A protein surface built from loops, threonines and charged side chains poses a difficult chemical problem. Water already solvates it well, so a binder must repay the cost of displacing that water with well-placed charges, hydrogen bonds and whatever nonpolar contact is available. The site considered here, on 4-oxalocrotonate tautomerase from Pseudomonadota, is largely of this kind.

Target sequence: MPGITLKISGEPNLDLIHSIVPKLTTLTCELLEKRPDQTLVMVQFLPHAQWFIDSRSLAQQGLNSFRLEVTITDETNTKAQKARFLREAFELLATEIGNVHAHSNIHVIDCRASAYGYGGLSQEYKLHHPYSPDSPRPA

Starting minibinder, 69 residues: HLPFPEQLEAILRWARYDFRGGVAALDRLIASVEDDPAQAHEAKRAQVRRVDLLEDHEEEVARRRRGEP

Folding the sequences together gives this model.
Amino acid sequence: MPGITLKISGEPNLDLIHSIVPKLTTLTCELLEKRPDQTLVMVQFLPHAQWFIDSRSLAQQGLNSFRLEVTITDETNTKAQKARFLREAFELLATEIGNVHAHSNIHVIDCRASAYGYGGLSQEYKLHHPYSPDSPRPA
Amino acid sequence: HLPFPEQLEAILRWARYDFRGGVAALDRLIASVEDDPAQAHEAKRAQVRRVDLLEDHEEEVARRRRGEP
């Protein structure tokens, strides 16, 4: 259900990934009321020389940064839940990564249930067919 | 899939500052589907909008008490 893409500046760091991913999964599921067993996390690293803010690279600035995108079903979370998530996810990632640029950003992407899914079925189809043999288990 | 008419009613009442009427419409929707697992998503959508509508109402009241800067 939640699809998470996290981009981190610098060289690949498996210890950092293993520290962040469980904490990010727990935070997302607790604050946005999602299931851990339906939460995807993908992590990518981009070199500091390839990451620009104000047309200056992070290498030039001596800083780190991140970009978090979380895709959820539209109309399943309140504005207050999203605002809290933006705040606490920034604090988590800033603490784990350290020395982050203020532009480090989080996007909560509300996706229409008809416009995404997994296993070849839309979220809308699954909501209307809870007993289909091909339906995933209920959230 | 067409939205429940109570969702549209709540939006229109919200736009006219009839927050109690908007909440009442959403509560009718929630009650109409509360025992139907196939409609659990519609109940969730109505509950989310209900919370946001009440939060916007409380902010509007507070802003008017501050004299609307």
């Amino acid at each position: 259900m939640p699809g998470i893409t996290l981009k981190i500046s610098g060289e690949p760091n498996l210890d950092l990934i293993h520290s962040i991913v469980p904490k990010l999964t727990t935070l997302t599921c607790e604050l946005l009321e999602k299931r851990p067993d339906q939460t995807l996390v993908m992590v990518q690293f981009l070199p500091h020389a390839q990451w620009f803010i104000d047309s200056r690279s992070l290498a030039q600035q001596g800083l780190n940064s991140f970009r978090l995108e979380v895709t959820i079903t539209d109309e399943t979370n309140t504005k207050a839940q999203k605002a809290r998530f933006l705040r606490e996810a920034f604090e988590l990632l800033a603490t784990e990564i350290g020395n982050v640029h203020a532009h480090s950003n989080i996007h909560v992407i509300d996706c229409r249930a008809s416009a995404y899914g997994y296993g070849g079925l839309s979220q809308e189809y699954k909501l209307h067919h809870p007993y289909s043999p091909d339906s995933p288990r209920p959230a | 899939h067409l939205p429940f008419p109570e969702q549209l009613e709540a939006i229109l009442r919200w736009a006219r500052y009839d927050f109690r009427g908007g909440v009442a419409a959403l509560d009718r929707l929630i009650a109409s589907v509360e025992d139907d697992p196939a409609q659990a998503h519609e109940a969730k959508r109505a509950q989310v909008r209900r919370v946001d509508l009440l939060e916007d109402h409380e902010e509007e009241v507070a802003r008017r008490r501050r004299g609307e800067p």

All structures here are model-generated, and all binding effects are predicted from them rather than measured.

The starting binder lays its third helix against the target. Binder Lys44 pairs with target Glu33, binder Arg45 and Arg49 with target Glu75, and binder Asp56 with target Lys79. The binder's Val48, Val51 and Asp52 cover the target stretch from Glu75 to Lys79, while its His41 rests on target Leu127. Each step makes one or two substitutions in the parent sequence, meaning the best binder design so far.

## Step 1: Pro37 and Val48

Proline 37 to tryptophan is combined with valine 48 to tyrosine. Pro37, in a binder loop, grazes target Tyr131, while Val48 packs against target Glu75, Thr76, Asn77 and Thr78. Compared with the parent sequence, the pair is predicted to reduce affinity and is dropped. The variant has no reliable bound structure. Tyrosine may crowd the target loop, although either substitution could be responsible.

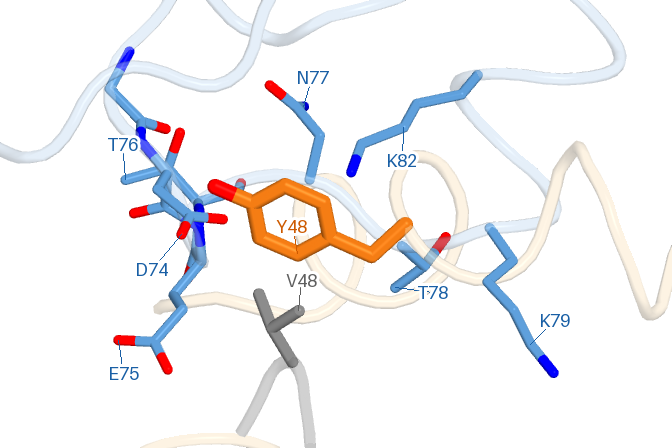
Valine 48 to tyrosine, laid onto the parent's pose beside target Thr73 to Lys79, with the old side chain gray, the new one orange and target residues blue. In every panel, a dashed line is a polar contact in that particular model; the discussion ignores those that don't recur across predictions.

## Step 2: Lys44 and Arg45

Lysine 44 to alanine accompanies arginine 45 to histidine. Lys44 forms a salt bridge with target Glu33 and leans on target Thr76; Arg45 both packs and pairs with target Glu75. With these installed, the binder is expected to be inferior, and the parent stays. No dependable pose emerges. Removing two positive charges opposite acidic residues is a plausible cause, though their separate costs are unknown.

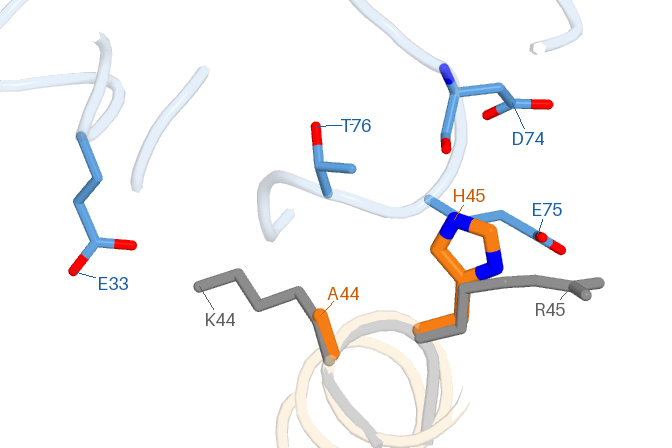
Lysine 44 to alanine and arginine 45 to histidine, laid onto the parent's pose near target Glu33, Glu75 and Thr76.

## Step 3: Val48

Valine 48 to lysine alters the side chain lying across target Glu75 to Thr78. The predicted outcome is a loss of affinity, so valine remains. The binder can no longer be placed with confidence. Despite the nearby acids, a long, charged chain probably suits this close contact less well than a compact, nonpolar one.

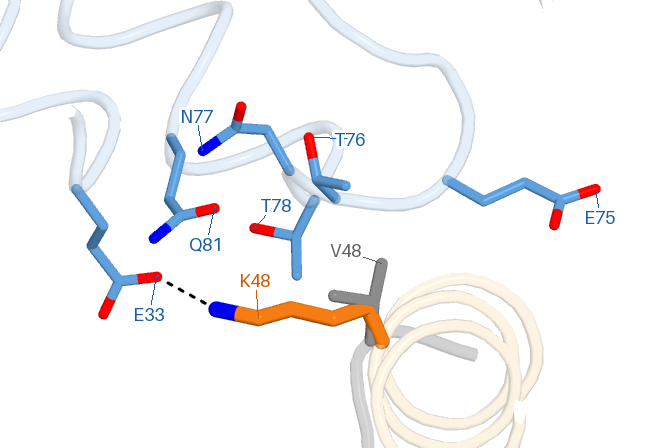
Valine 48 to lysine, with target Glu33, Glu75 to Thr78 and Gln81.

## Step 4: His1

Histidine 1 to leucine changes the binder's amino terminus, which only brushes target His128. The substitution is predicted to leave affinity about the same and is not adopted. Leucine makes the same glancing contact, suggesting that this position contributes little.

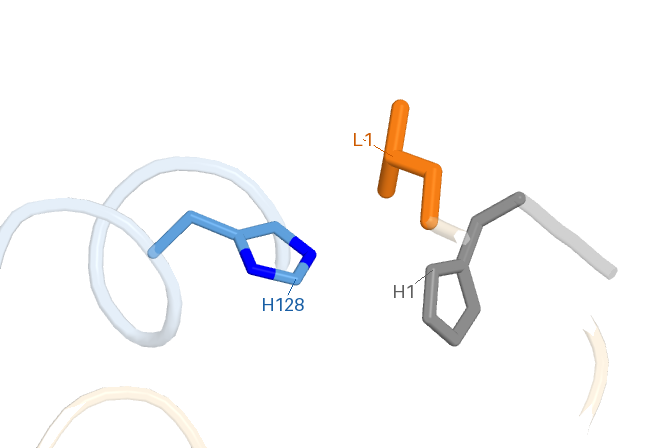
Histidine 1 to leucine near target His128, with the parent laid onto the variant's pose.

## Step 5: Val48

Valine 48 to glycine removes the side chain that covers target Glu75 to Thr78. With glycine installed, the binder is modelled as inferior, and the parent is kept. Its bound position is uncertain. Glycine offers no side chain for packing and tends to destabilize helices, and either effect could matter.

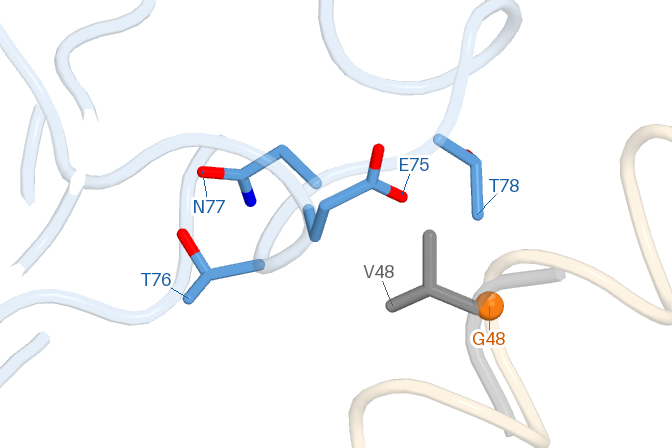
Valine 48 to glycine, facing target Glu75 to Thr78.

## Step 6: Pro37 and Val48

Proline 37 to methionine comes with valine 48 to proline. The old residues respectively skim target Tyr131 and sit against target Glu75 to Thr78. The prediction is a loss of affinity, and both are discarded. No convincing complex results. Proline lacks the amide hydrogen that a helix uses internally and may distort the third helix, but its effect is not isolated here.

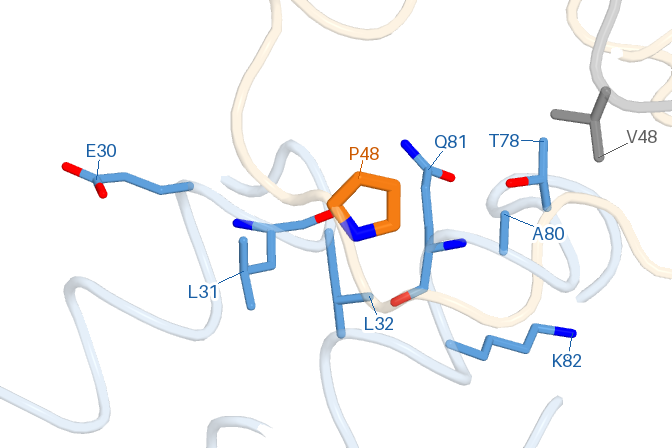
Valine 48 to proline, laid onto the parent's pose, with target Glu30 to Leu32, Thr78 and Ala80 to Lys82.

## Step 7: Glu42

Glutamate 42 to asparagine neutralizes a third-helix residue that has no persistent target contact. Compared with the parent sequence, it is predicted to enhance affinity greatly, and the variant becomes the new parent.

Asn42 makes no persistent contact either. Elsewhere, binder Arg49 replaces Arg45 in packing against target Glu75, and binder Glu9 comes close to that same acid, an unfavorable pairing. These shifts do not readily explain the gain. Removing a negative charge near the binder's arginines may leave them more available to the target.

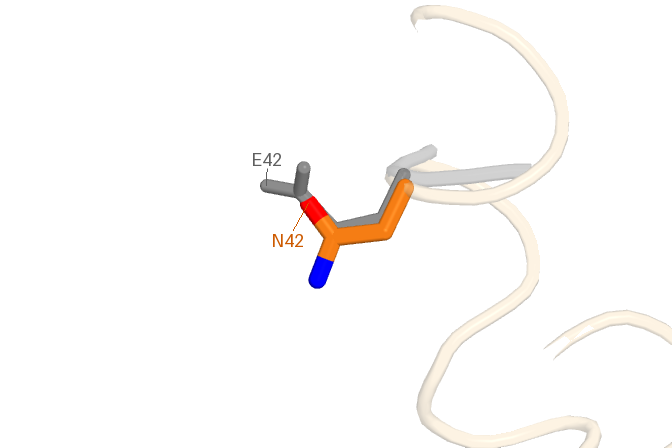
Glutamate 42 to asparagine, with no target residue close enough to be drawn.

## Step 8: Val48

Valine 48 to threonine exchanges a methyl for a hydroxyl in the side chain against target Glu75 to Thr78. With threonine installed, the binder is expected to be far inferior to the new parent, which stands. Its placement becomes unreliable. Since the two residues have nearly the same shape, valine's nonpolar character appears to matter as well as its size.

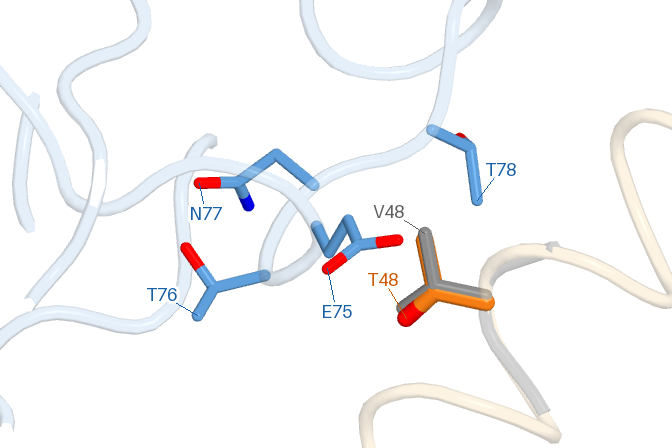
Valine 48 to threonine, laid onto the parent's pose against target Glu75 to Thr78.

## Step 9: Leu8

Leucine 8 to asparagine affects the binder's first helix, where Leu8 lightly touches target Glu75. The predicted outcome is a large loss of affinity, and the substitution is rejected. There is no trustworthy pose to inspect. So slight a contact hardly accounts for the loss; short, polar asparagine may support the helix poorly.

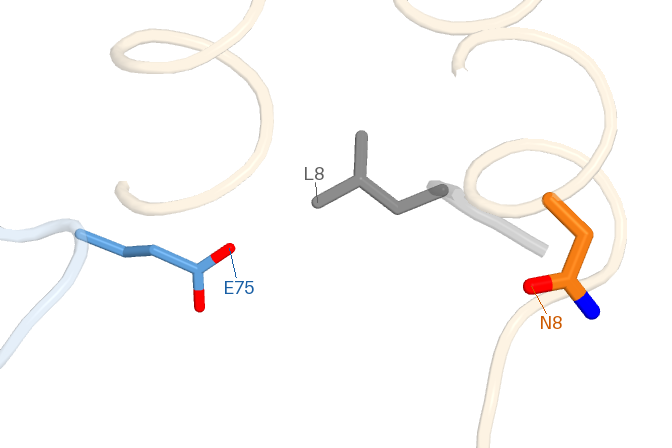
Leucine 8 to asparagine, laid onto the parent's pose near target Glu75.

## Step 10: Glu55

Glutamate 55 to leucine removes a third-helix acid at the fringe of target Lys79 and Ala80. It is predicted to reduce affinity sharply, leaving the parent unchanged. The bound arrangement is unresolved. Glutamate may attract target Lys79 even without a direct salt bridge.

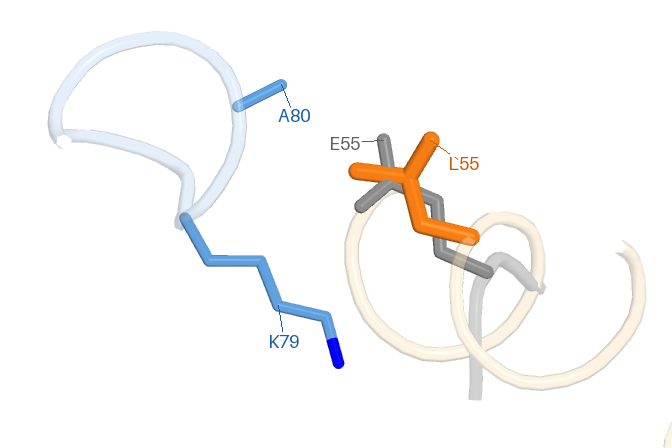
Glutamate 55 to leucine, beside target Lys79 and Ala80.

## Step 11: Val51

Valine 51 to leucine enlarges a third-helix side chain resting on target Thr78. With leucine installed, the binder is computed to be far inferior, so valine stays. Leu51 still packs there, but the shifts of step 7 reverse: binder Arg45 replaces Arg49 in packing against target Glu75, and binder Glu9 withdraws. The extra bulk may nudge the helix into a poorer position.

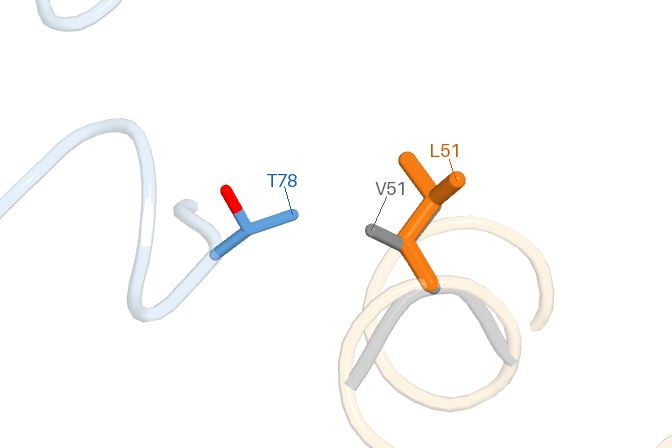
Valine 51 to leucine, against target Thr78.

## Step 12: His41 and Asp52

Histidine 41 to methionine is paired with aspartate 52 to serine. His41 touches target Leu127; Asp52 packs against target Thr78 and Lys79 and hydrogen-bonds to the latter's backbone. A large loss of affinity is predicted, and neither is retained. Modelling yields no secure pose. Serine may be too short to keep the hydrogen bond, although methionine could share the blame.

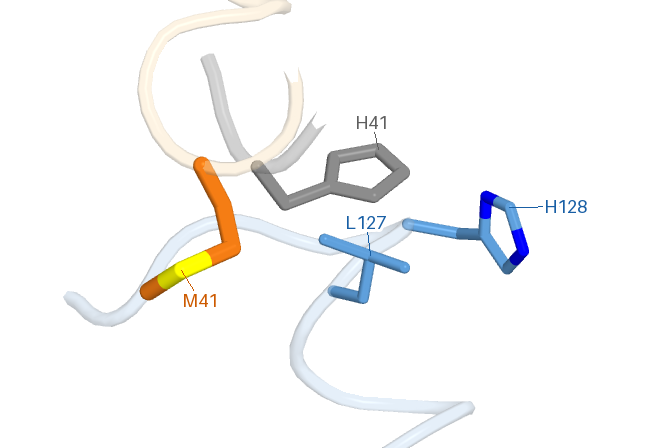
Histidine 41 to methionine, near target Leu127 and His128.

## Step 13: Ala38

Alanine 38 to leucine enlarges a binder loop residue with no lasting target contact. Compared with the parent sequence, it is predicted roughly to preserve affinity and is not carried forward. Leu38 reaches target Pro130 and Tyr131. This added packing lies at the periphery, perhaps too exposed or mobile to be worth much.

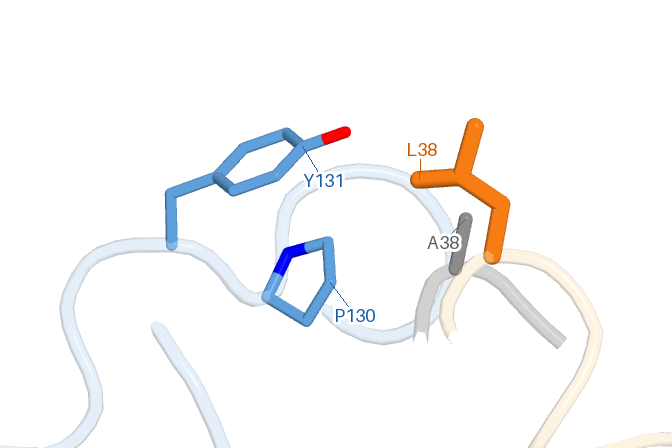
Alanine 38 to leucine, with target Pro130 and Tyr131.

## Step 14: Asp56

Aspartate 56 to tryptophan replaces the salt-bridge partner of target Lys79. With tryptophan installed, the binder is expected to be much inferior, and the parent holds. No well-defined complex is found. The lost charge pair, the bulky indole ring or both could be the cause.

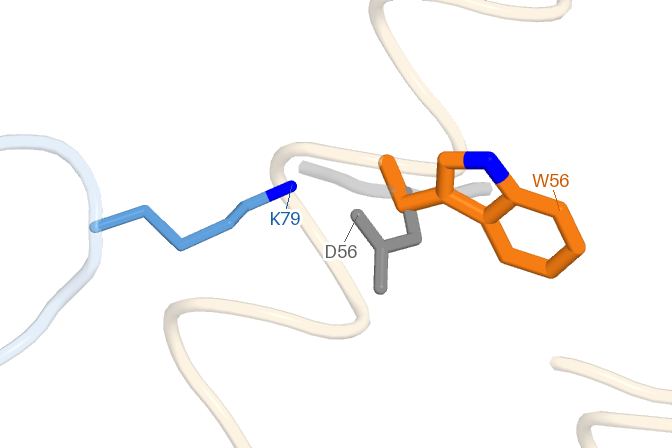
Aspartate 56 to tryptophan, beside target Lys79.

## Step 15: Pro37

Proline 37 to aspartate adds a charge to a binder loop position that, in the current parent, has no regular target contact. The predicted outcome is essentially no change in affinity, so proline stays. Asp37 likewise finds no partner. Binder Arg45 regains its packing against target Glu75, apparently to little effect.

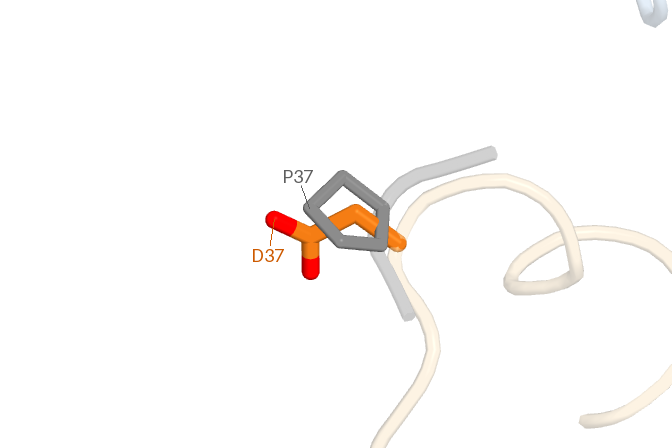
Proline 37 to aspartate, with no target residue near enough to be shown.

## Step 16: Arg45

Arginine 45 to tyrosine replaces a residue salt-bridged to target Glu75. It is predicted to reduce affinity greatly and is set aside. The variant cannot be positioned reliably. A rigid, neutral ring probably suits this acidic patch less well than a flexible cation, a reading consistent with the histidine-containing variant of step 2.

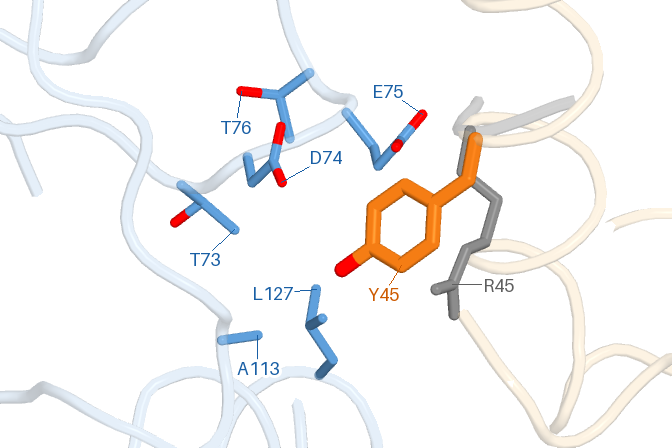
Arginine 45 to tyrosine, with target Thr73 to Thr76, Ala113 and Leu127.

## Step 17: Leu8 and Arg16

Leucine 8 to lysine and arginine 16 to glutamate both fall in the first helix. Leu8 just reaches target Glu75, while Arg16 has no consistent target contact. With both installed, the binder is predicted to be superior and becomes the parent sequence.

Lys8 forms a salt bridge with target Glu75, and binder Arg45 trades its own bridge to that residue for packing. Glu16 has no steady partner on the target. The new charge pair is a plausible explanation, since lysine has a reach and charge that asparagine lacks, but neither substitution is tested alone.

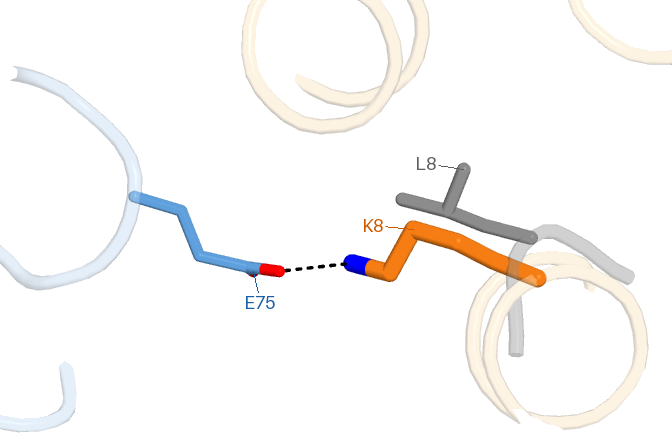
Leucine 8 to lysine, with target Glu75.

## Step 18: Glu55

Glutamate 55 to leucine is now made in the updated parent, where Glu55 still skirts target Lys79 and Ala80. The predicted outcome is a loss of affinity, and glutamate is retained. Leu55 makes no stable target contact, and the distant bridge between binder Lys44 and target Glu33 disappears. Losses in two backgrounds suggest that this acid helps to orient the helix.

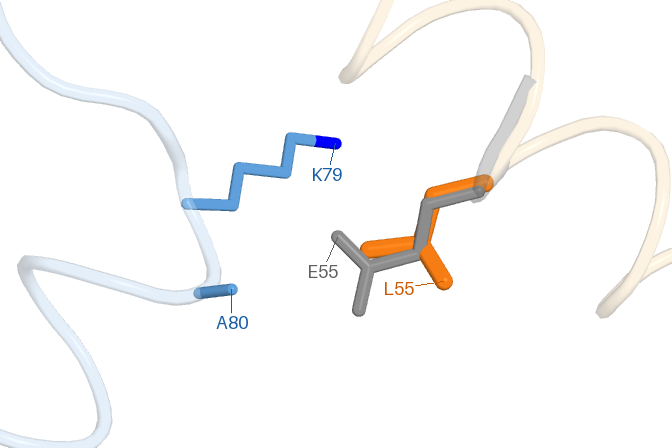
Glutamate 55 to leucine, near target Lys79 and Ala80.

## Step 19: His41

Histidine 41 to tyrosine enlarges the ring that rests on target Leu127. Compared with the parent sequence, it is predicted to enhance affinity and is adopted. Tyr41 keeps that contact and adds target Thr73, Ala113 and His128, while binder Arg45 recovers its salt bridge to target Glu75. The larger ring probably covers a partly nonpolar patch that histidine only begins to occupy.

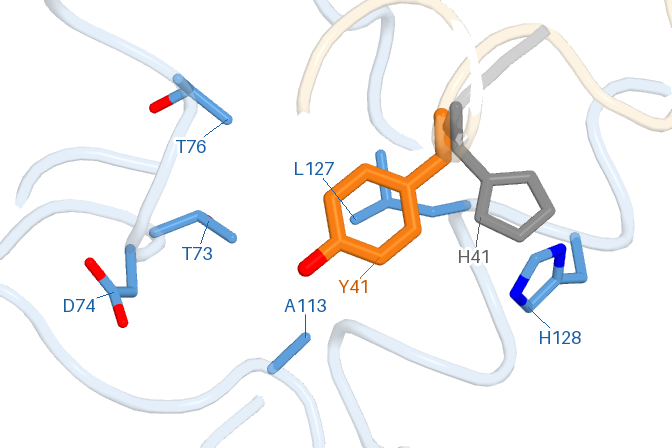
Histidine 41 to tyrosine, among target Thr73, Ala113, Leu127 and His128.

## What the site asks of a binder

The best design carries leucine 8 to lysine, arginine 16 to glutamate, histidine 41 to tyrosine and glutamate 42 to asparagine. It is predicted to bind far better than the starting design, and its interface is modelled with confidence.

Final sequence: HLPFPEQKEAILRWAEYDFRGGVAALDRLIASVEDDPAQAYNAKRAQVRRVDLLEDHEEEVARRRRGEP

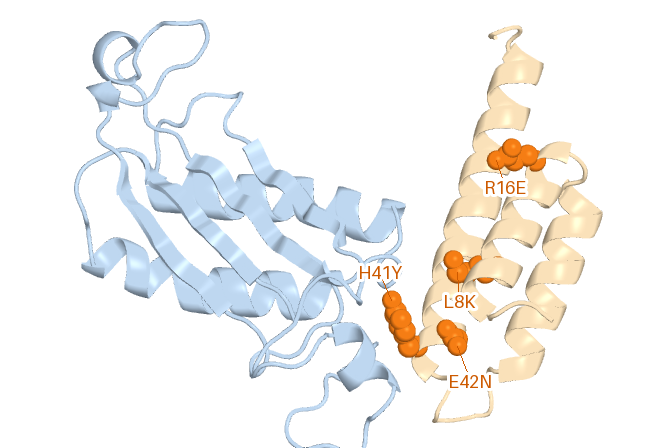
The final complex, with the target pale blue, the binder pale orange and the side chains that differ from the start as orange spheres.

The predictions favor a helix with a small nonpolar center. Binder Val48 lies across target Glu75 to Thr78, and binder Val51 meets target Thr78; even threonine at the first position or leucine at the second is costly. Extra bulk is favored at binder position 41, where tyrosine spans target Thr73, Ala113, Leu127 and His128.

Around this center, the predictions favor complementary charges. On one side, binder Lys8, Arg45 and Arg49 surround target Glu75, and binder Lys44 pairs with target Glu33. On the other, binder Asp52 and Asp56 engage the backbone and side chain of target Lys79, with binder Glu55 nearby. Asparagine is preferred to glutamate at binder position 42, despite its lack of steady contact.

The substitutions tried alone at binder positions 1, 37 and 38 make little predicted difference. The changes to avoid, by these predictions, are those that resize the two valines or make position 48 polar, put asparagine at position 8, or remove the charges facing target Glu33, Glu75 and Lys79.